# A nanobody on a response regulator receiver domain

The binder covers a surface formed by two helices, the strand between them and nearby loops, where exposed hydrophobic side chains sit among charged ones. The target is a response regulator receiver domain-containing protein from the Rhizobium/Agrobacterium group.

Target: MKRPTILLLEDQPLVSWDVEEMLRDAGLGEAVMMASCRDAEAWLVDRSPDAAVLDIFLRDGECVEIAETLVRRNIPFVVHSAHSEPSDAHAVFLHGQWISKPADPTELLHAIRLCLLQAHCA

Starting nanobody: QVQLQESGGGLVQAGGSLRLSCAASEHIFDIWAMGWFRQAPGKEREFVAAIDWDDGSTYYADSVKGRFTISRDNAKRTQYLQMSSLKPEDTAVYYCAAKVDERDGDTGILKRYWGQGTQVTVSS

Predicted starting complex, target first:
Amino acid sequence: MKRPTILLLEDQPLVSWDVEEMLRDAGLGEAVMMASCRDAEAWLVDRSPDAAVLDIFLRDGECVEIAETLVRRNIPFVVHSAHSEPSDAHAVFLHGQWISKPADPTELLHAIRLCLLQAHCA
Amino acid sequence: QVQLQESGGGLVQAGGSLRLSCAASEHIFDIWAMGWFRQAPGKEREFVAAIDWDDGSTYYADSVKGRFTISRDNAKRTQYLQMSSLKPEDTAVYYCAAKVDERDGDTGILKRYWGQGTQVTVSS
């Protein structure tokens, strides 16, 4: 059975390692990890993940275009952010499941599992 | 071929200090971050400390804050973990970890590397 690909977009090392370890321990899929919006945009040109975990605010900017691409392709995602809820300026992120930092690992894994169920039905 | 080489482990009495080092091989080119994890017998591997390779920002597990200090020497591709006020519960195998920005086509993907581990034993 093919393992899902999960795009992990995060530029803080602690969070990046925590989420990667969670995914590995749970056997949910293979993480493809990136630290910039630019790298994620380039990767998405000819590839699609089954689900994504996004931070809105990275060092090279906000990942609005990434979220727009995921929505356009019906790829489910989790927003893992220090903010509680999106503002009007970040409305595209409402299409994802919103998990505030710091997240309980159980809560984050549950959100990712829901994304993967959604991807399977697509 | 060994990608990450740990050193500095050993036996120390409670309250003592140790300094761990980890050098990345010359084949590891674009280090994004380095860090330390540890695993005690019968327990899950847990995060200890990390350092951002670019800006030097440091991160610590709550259990080691104030006692451990992570640092780096970019020129030597080496990280260090200064451990002070050691407790018996710090006894574990300590693993060096690195995330390296590697090219996959036109994009950079973070690839994780692990060392083989170094034993730290803190006697009471």
């Amino acid at each position: 059975m093919k393992r899902p690909t999960i795009l992990l977009l995060e530029d803080q090392p602690l969070v990046s390692w925590d989420v990667e370890e969670m995914l590995r321990d749970a056997g949910l899929g293979e993480a493809v990890m990136m630290a910039s919006c630019r790298d994620a945009e380039a990767w998405l040109v000819d590839r699609s993940p089954d689900a994504a975990v996004l931070d809105i605010f990275l060092r090279d900017g906000e990942c609005v275009e990434i979220a727009e691409t995921l929505v356009r392709r019906n790829i489910p995602f989790v927003v893992h952010s220090a903010h509680s809820e999106p503002s009007d300026a970040h409305a595209v992120f409402l299409h994802g499941q919103w998990i505030s930092k710091p997240a309980d690992p159980t809560e984050l894994l549950h959100a990712i599992r829901l994304c993967l169920l959604q991807a399977h039905c697509a | 071929q060994v990608q990450l080489q740990e050193s500095g482990g050993g036996l120390v009495q409670a309250g003592g200090s140790l300094r761990l080092s980890c050098a990345a091989s010359e084949h590891i080119f674009d280090i994004w971050a380095m860090g330390w994890f540890r695993q005690a017998p019968g327990k899950e591997r847990e995060f200890v400390a990390a350092i951002d390779w670019d800006d030097g920002s440091t991160y610590y597990a709550d259990s080691v804050k104030g006692r451990f200090t992570i640092s780096r020497d970019n020129a030597k591709r080496t990280q260090y973990l200064q451990m002070s006020s050691l407790k018996p519960e710090d006894t574990a195998v300590y693993y060096c970890a690195a995330k390296v920005d590697e090219r996959d086509g036109d994009t950079g993907i973070l690839k994780r590397y692990w060392g083989q581990g170094t034993q730290v034993t803190v006697s009471s």

Nothing here is measured: structures and outcomes alike come from computer prediction. Residues are numbered sequentially along each chain, not by an antibody scheme. Each step swaps binder residues in the baseline, the best design so far.

## The binder's loops against the two helices

What would you expect p.Trp32Phe + p.Ala33Tyr to do to binding?

A large decline is predicted. In CDR1, Trp32 rests on the target's Asp11, Pro13, Ser16 and Ala35, and Ala33 on its Pro13 and Trp17. The variant has no reliable placement. Tyrosine may overcrowd the alanine's space, but neither swap is tested alone.

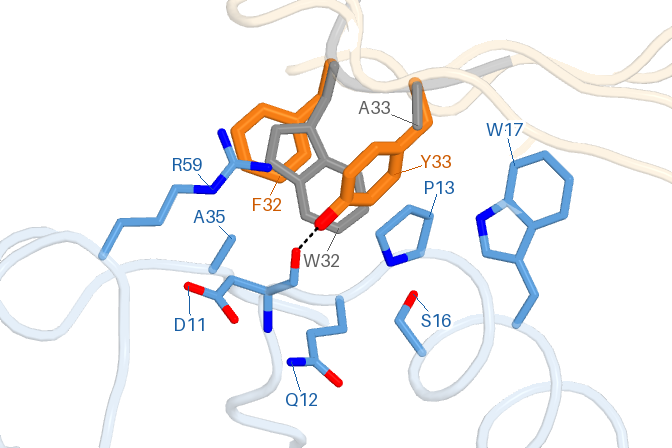
The swaps p.Trp32Phe + p.Ala33Tyr near the target's Pro13 and Trp17, with old side chains gray, new ones orange and target residues blue. Only one of the repeated predictions is pictured each time, with dashes for its possible hydrogen bonds; only those that persist from model to model count as bonds in the text.

Does p.Lys99Trp weaken or strengthen the grip?

It greatly weakens the modelled grip, leaving no dependable pose. CDR3's Lys99 hydrogen-bonds to the target's Ser16, lies against Trp17 and Met33, and forms a salt bridge with Glu20. A bulky, neutral ring probably cannot replace this flexible, charged chain.

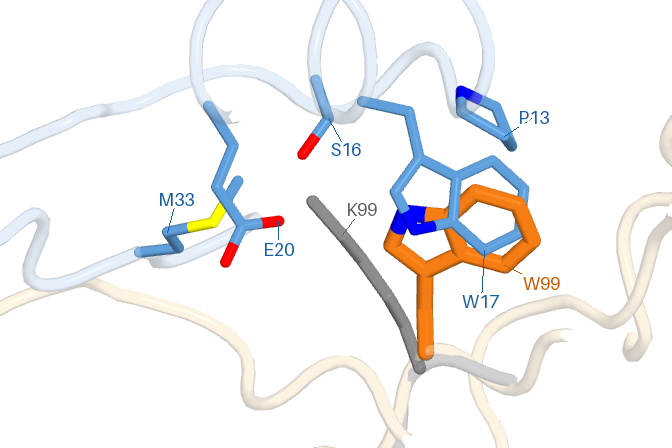
The swap p.Lys99Trp, laid onto the earlier pose, near the target's Ser16, Trp17 and Glu20.

Is p.Lys99Trp + p.Ile109Arg tolerated without loss of affinity?

No, predicted affinity falls. Besides losing the lysine, CDR3 gives up the isoleucine that touches the target's Val32. The pose is again uncertain, so arginine does not make up for the tryptophan.

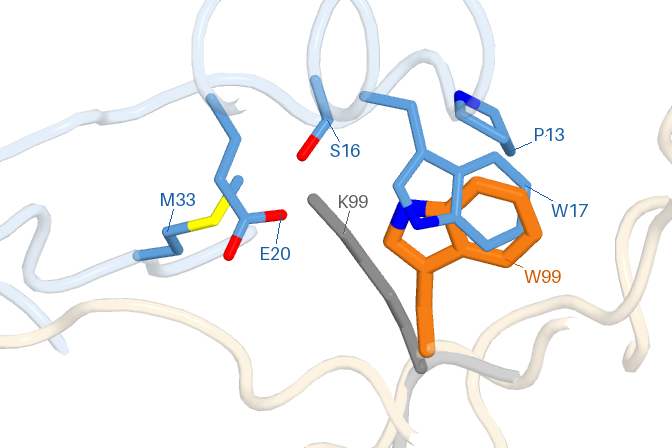
The swap p.Lys99Trp, laid onto the earlier pose, among the target's Pro13, Trp17 and Met33.

Does p.Asp106Ser + p.Ile109Met tend to improve or spoil binding?

It spoils predicted binding badly. In CDR3, Asp106 only grazes the target's Ala42, while Ile109 meets its Val32. The variant cannot be placed confidently, and these modest contacts do not explain so large a drop.

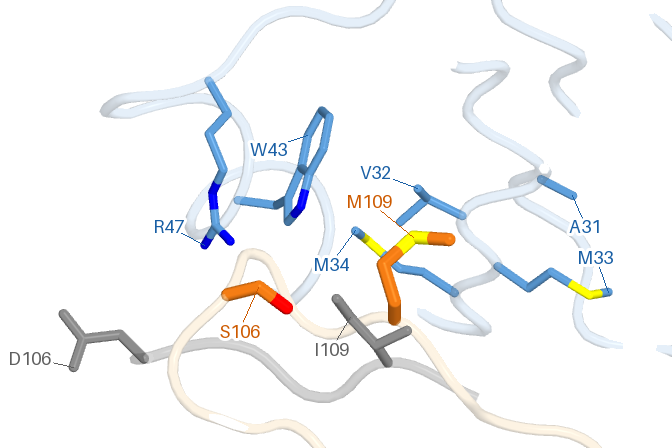
The swaps p.Asp106Ser + p.Ile109Met, laid onto the earlier pose, near the target's Val32 and Met34.

How does p.Ala97Val + p.Asp101Gly fare against the baseline?

It fares far worse in the prediction, with no trustworthy pose. Ala97 sits against the target's Trp17, and Asp101 near its like-charged Asp39. Valine may crowd the ring, or glycine may loosen CDR3 more than removing a repulsion helps.

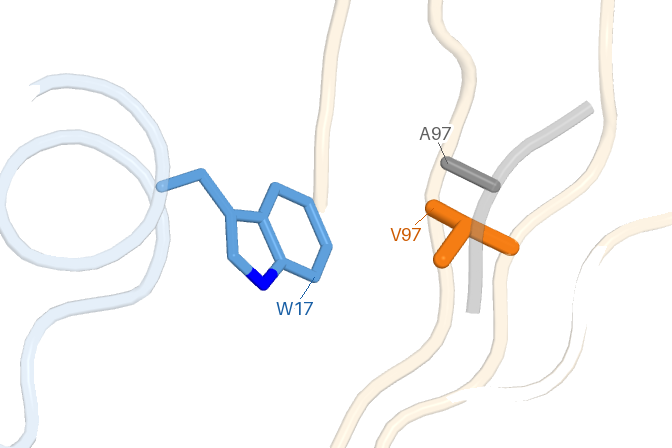
The swap p.Ala97Val beside the target's Trp17.

What outcome would you anticipate from p.Asp52Trp + p.Thr107Ile?

A predicted decline, again without a settled pose. CDR2's Asp52 pairs with the target's Arg59. CDR3's Thr107 hydrogen-bonds to the backbone of the target's Asp39 and touches Trp43. Both swaps remove a bonding group, so either could be responsible.

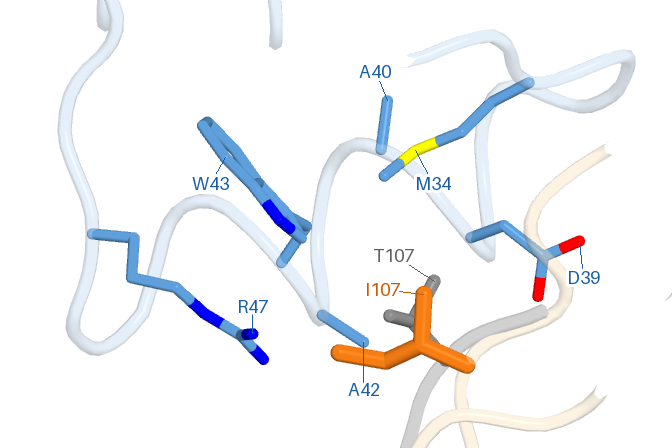
The swap p.Thr107Ile near the target's Asp39 and Trp43.

Would p.Thr107Ser loosen or tighten the hold?

It tightens the computed hold and becomes the baseline. Serine keeps the hydrogen bond to the target's Asp39 backbone and the contact with Trp43, and now nestles against Ala42 instead of Asp39. Shedding a methyl group plausibly lets the hydroxyl fit this helix more comfortably.

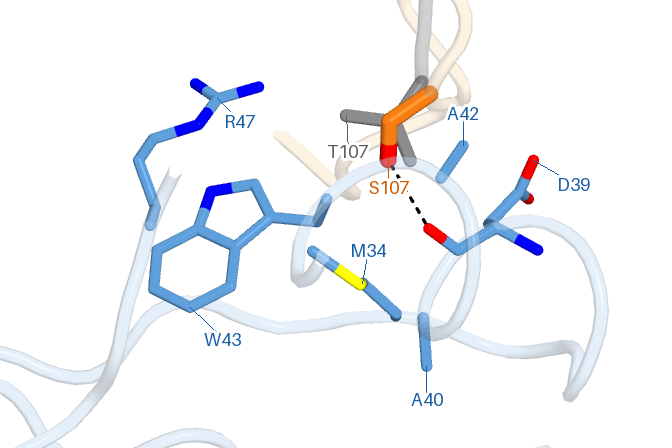
The swap p.Thr107Ser near the target's Asp39, Ala42 and Trp43.

## CDR1 and the middle of CDR3

Can the binder take p.Trp32His + p.Leu110Ile without losing affinity?

No, affinity is predicted to drop. Histidine merely brushes the target's Asp11 and Ala35, whereas isoleucine preserves leucine's backbone bond to the target's Met33 and its packing on Met33 and Met34. The binder's Asp54 gains a salt bridge to the target's Arg59, but Ala33 leaves the target's Trp17 and Lys99 loses its bond to the target's Ser16 backbone. Neither swap can be singled out.

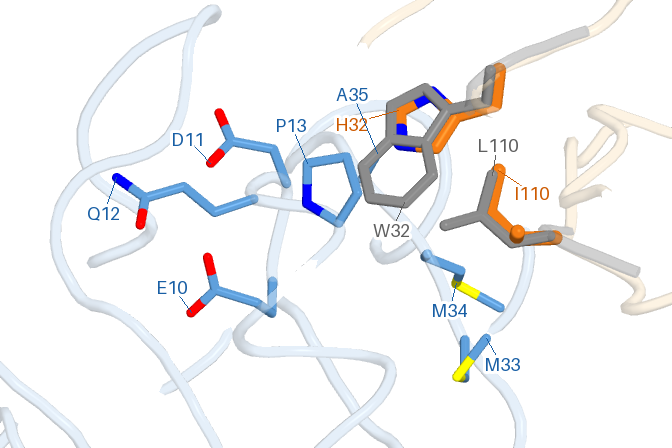
The swaps p.Trp32His + p.Leu110Ile near the target's Asp11, Met33 and Ala35.

Is p.Asp101Glu + p.Gly108Arg likely to help or harm binding?

It helps, by prediction, and both swaps carry forward. Arg108 keeps glycine's backbone bond to the target's Asp39 and adds packing against it, while Glu101 remains near that same acid. The binder's Arg103 loses its salt bridge there, and Ile109 leaves the target's Val32. Arginine may suit this acidic spot, though the credit belongs to the pair.

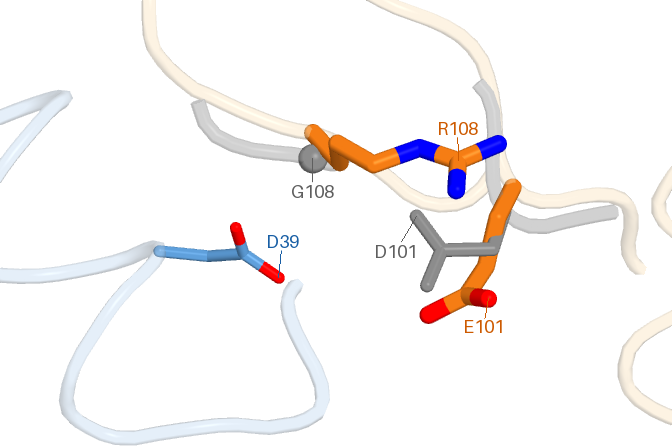
The swaps p.Asp101Glu + p.Gly108Arg beside the target's Asp39.

## The CDR2 flank and its CDR3 counterpart

How does p.Tyr59Phe compare with the baseline?

About equally in the model, so it is not kept. Either ring, at the end of CDR2, lies on the target's Pro13 and Leu14, suggesting that the hydroxyl adds little.

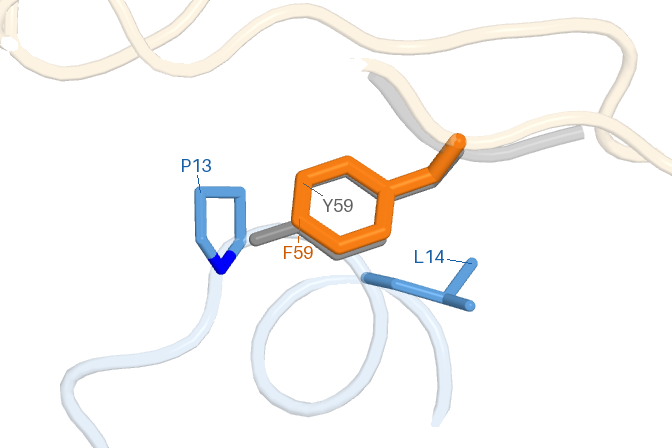
The swap p.Tyr59Phe beside the target's Pro13 and Leu14.

If you try p.Asp52Glu + p.Arg112Asp, what should happen to binding?

An improvement is predicted, and this becomes the baseline. Glu52 retains the contact with the target's Pro13 and the salt bridge to Arg59. Asp112 gives up arginine's bridges to the target's Glu20 and Glu21 and sits near Glu20, but escapes repulsion from Arg24.

Elsewhere, Lys99 gains packing on the target's Ser16, and Asp104 a hydrogen bond to its Trp43. The binder's Trp32, Ala33 and Phe37 lose contact with the target's Ser16, Trp17 and Glu21, respectively. These changes do not clearly explain the gain.

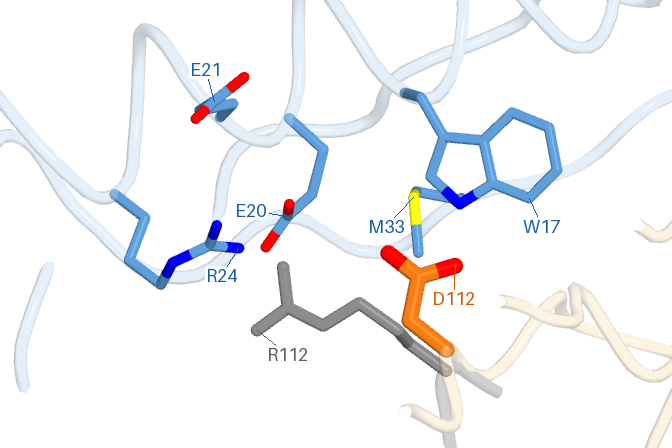
The swap p.Arg112Asp near the target's Glu20, Glu21 and Arg24.

Does p.Tyr59Leu + p.Ser107Thr strengthen or weaken the grip?

It sharply weakens the predicted grip. Leu59 touches the target's Leu14, where tyrosine by now only skims Pro13, and Asp112 gains a hydrogen bond to the target's Trp17. However, Thr107 lacks serine's bond to the target's Asp39 backbone, and Asp104 loses hydrogen bonds to its Trp43 and Arg47. This fits the earlier preference for serine, though leucine may contribute.

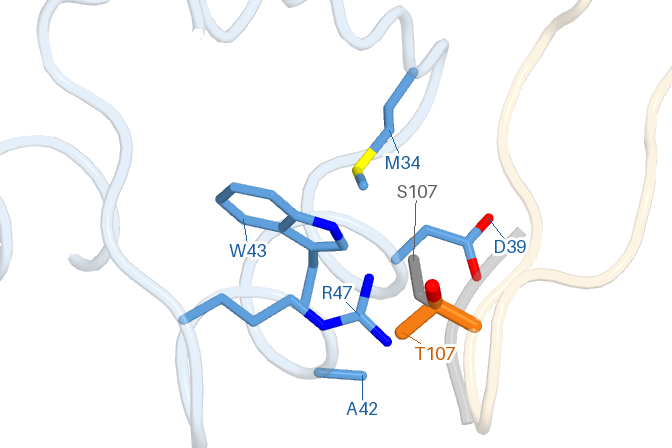
The swap p.Ser107Thr near the target's Asp39, Trp43 and Arg47.

## Along the target's strand and neighboring surfaces

Is p.Ile109Arg + p.Lys111His tolerated?

Yes, with predicted affinity about unchanged, and the baseline stays. Arg109 keeps isoleucine's contact with the target's Met34, adds Val32 and hydrogen-bonds to the Ala31 backbone. His111 grazes the target's Met33, where lysine has no steady partner, and Asp112 also meets Met33. Extra contacts bring no evident benefit.

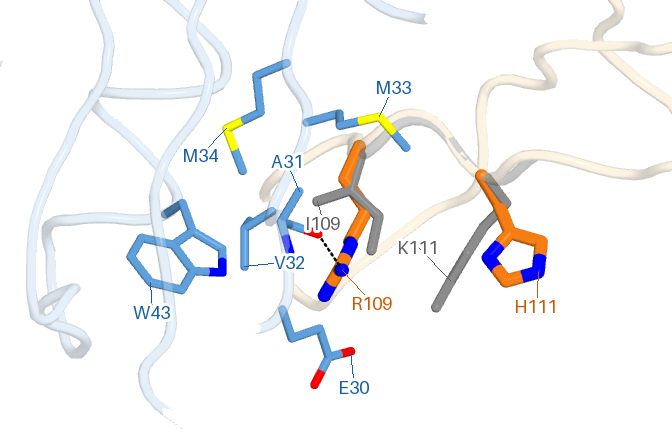
The swaps p.Ile109Arg + p.Lys111His along the target's Ala31 to Met34.

Does p.Ala98Met + p.Ile109Arg improve or spoil binding?

It spoils modelled binding. Arg109 makes the same contacts as in the previous step, which casts suspicion on Met98. Like alanine, it hardly reaches the target's Trp17, so its bulk may instead disturb the base of CDR3.

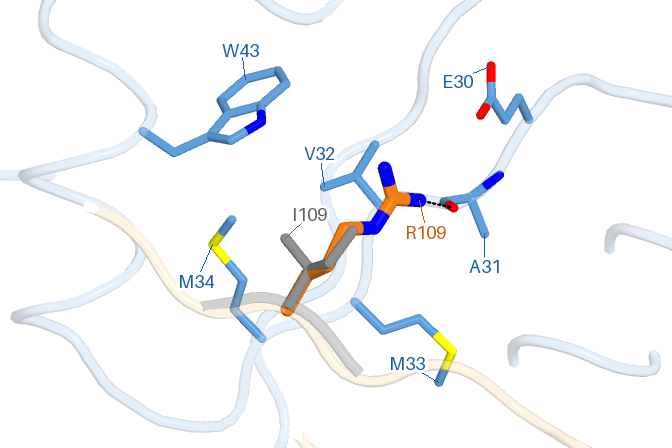
The swap p.Ile109Arg near the target's Ala31, Val32 and Met34.

How does p.Asp106Ala + p.Lys111His fare?

About as well as the baseline, by prediction, and it is set aside. Position 106 still only brushes the target's Ala42, and 111 has no lasting contact. Asp104 loses its bond to the target's Trp43 at no apparent cost.

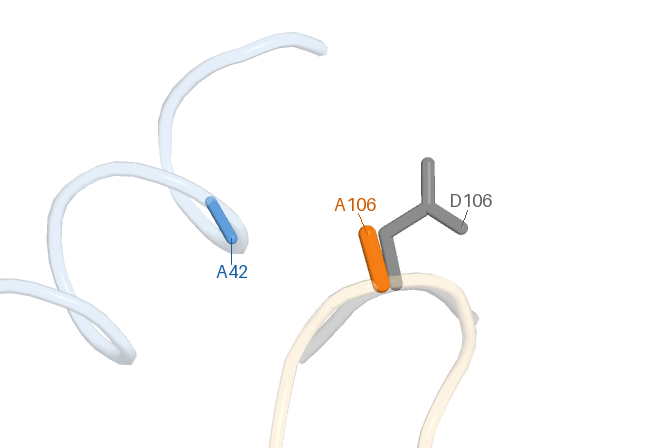
The swap p.Asp106Ala beside the target's Ala42.

What would you anticipate from p.Trp32Asn?

Essentially no predicted change, so tryptophan stays. Asparagine trades packing on the target's Asp11, Pro13 and Ala35 for a faint touch on Pro13. Lys99 gains contact with that proline and Glu101 moves away from the target's Asp39, perhaps compensating, although Asp104's bond to the target's Trp43 disappears.

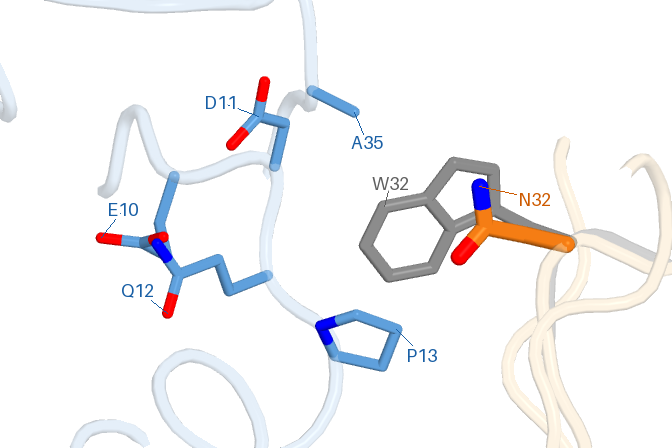
The swap p.Trp32Asn near the target's Asp11, Pro13 and Ala35.

Does p.Ala98Met + p.Asp112Leu loosen or tighten the hold?

It loosens the computed hold greatly. Leu112 replaces a repulsion with packing on the target's Trp17 and Glu20, while Met98 scarcely touches Trp17. Lys99 bridges to the target's Glu20 and Trp32 regains its Ser16, but Ala97 loses the target's Trp17 and Lys99 its packing on Ser16. Methionine is again suspect, though leucine may share the blame.

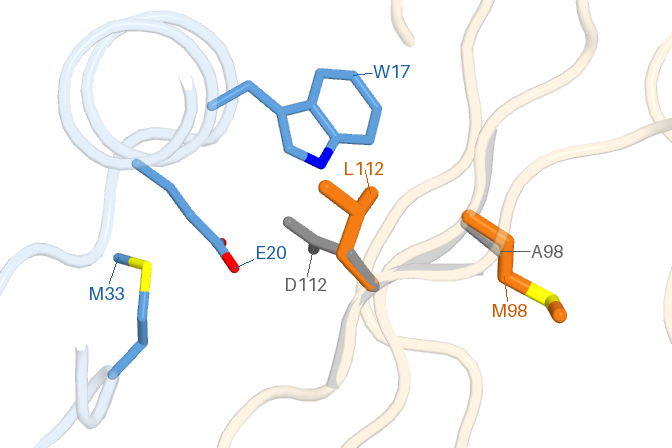
The swaps p.Ala98Met + p.Asp112Leu near the target's Trp17 and Glu20.

Is p.Asp106Ala tolerated alone?

Yes, predicted affinity holds steady, and the baseline stands. Either side chain only skirts the target's Ala42, so the charge appears dispensable.

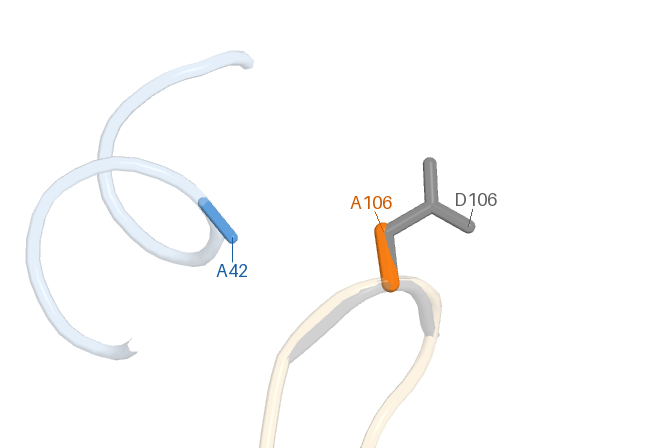
The swap p.Asp106Ala next to the target's Ala42.

## The whole interface

The best design carries p.Asp52Glu + p.Asp101Glu + p.Thr107Ser + p.Gly108Arg + p.Arg112Asp. It is predicted to bind far better than the start, with a confidently modelled interface.

Final nanobody: QVQLQESGGGLVQAGGSLRLSCAASEHIFDIWAMGWFRQAPGKEREFVAAIEWDDGSTYYADSVKGRFTISRDNAKRTQYLQMSSLKPEDTAVYYCAAKVEERDGDSRILKDYWGQGTQVTVSS

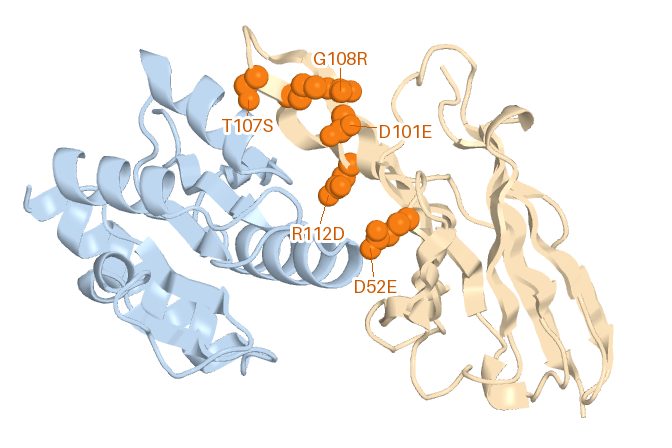
The final complex, with the target pale blue, the binder pale orange and side chains that differ from the start as orange spheres.

On the target's first helix, the predictions favor Lys99 against Ser16 and Trp17, with small alanines at binder positions 33, 97 and 98. The framework's Phe37, Phe47 and Arg45, all untested, meet the target's Trp17, Leu14 and Glu21. An acid at binder position 52 pairs with the target's Arg59, and Leu110 lies along its strand at Met33 and Met34.

On the second helix, the best-supported choice is a small hydroxyl, Ser107, bonded to the target's Asp39 backbone. Arg108 also lies against that residue, and Asp104 reaches the target's Trp43 and Arg47. Arg108 with Glu101, and Glu52 with Asp112, are favored only as pairs.

Binder positions 106 and 111 look permissive, 59 accepts phenylalanine, and 32 accepts asparagine in the improved design. The predictions argue against tryptophan at 99 and, less directly, added bulk at 33, 97, 98 or 107. More contacts or salt bridges do not by themselves mean better predicted binding.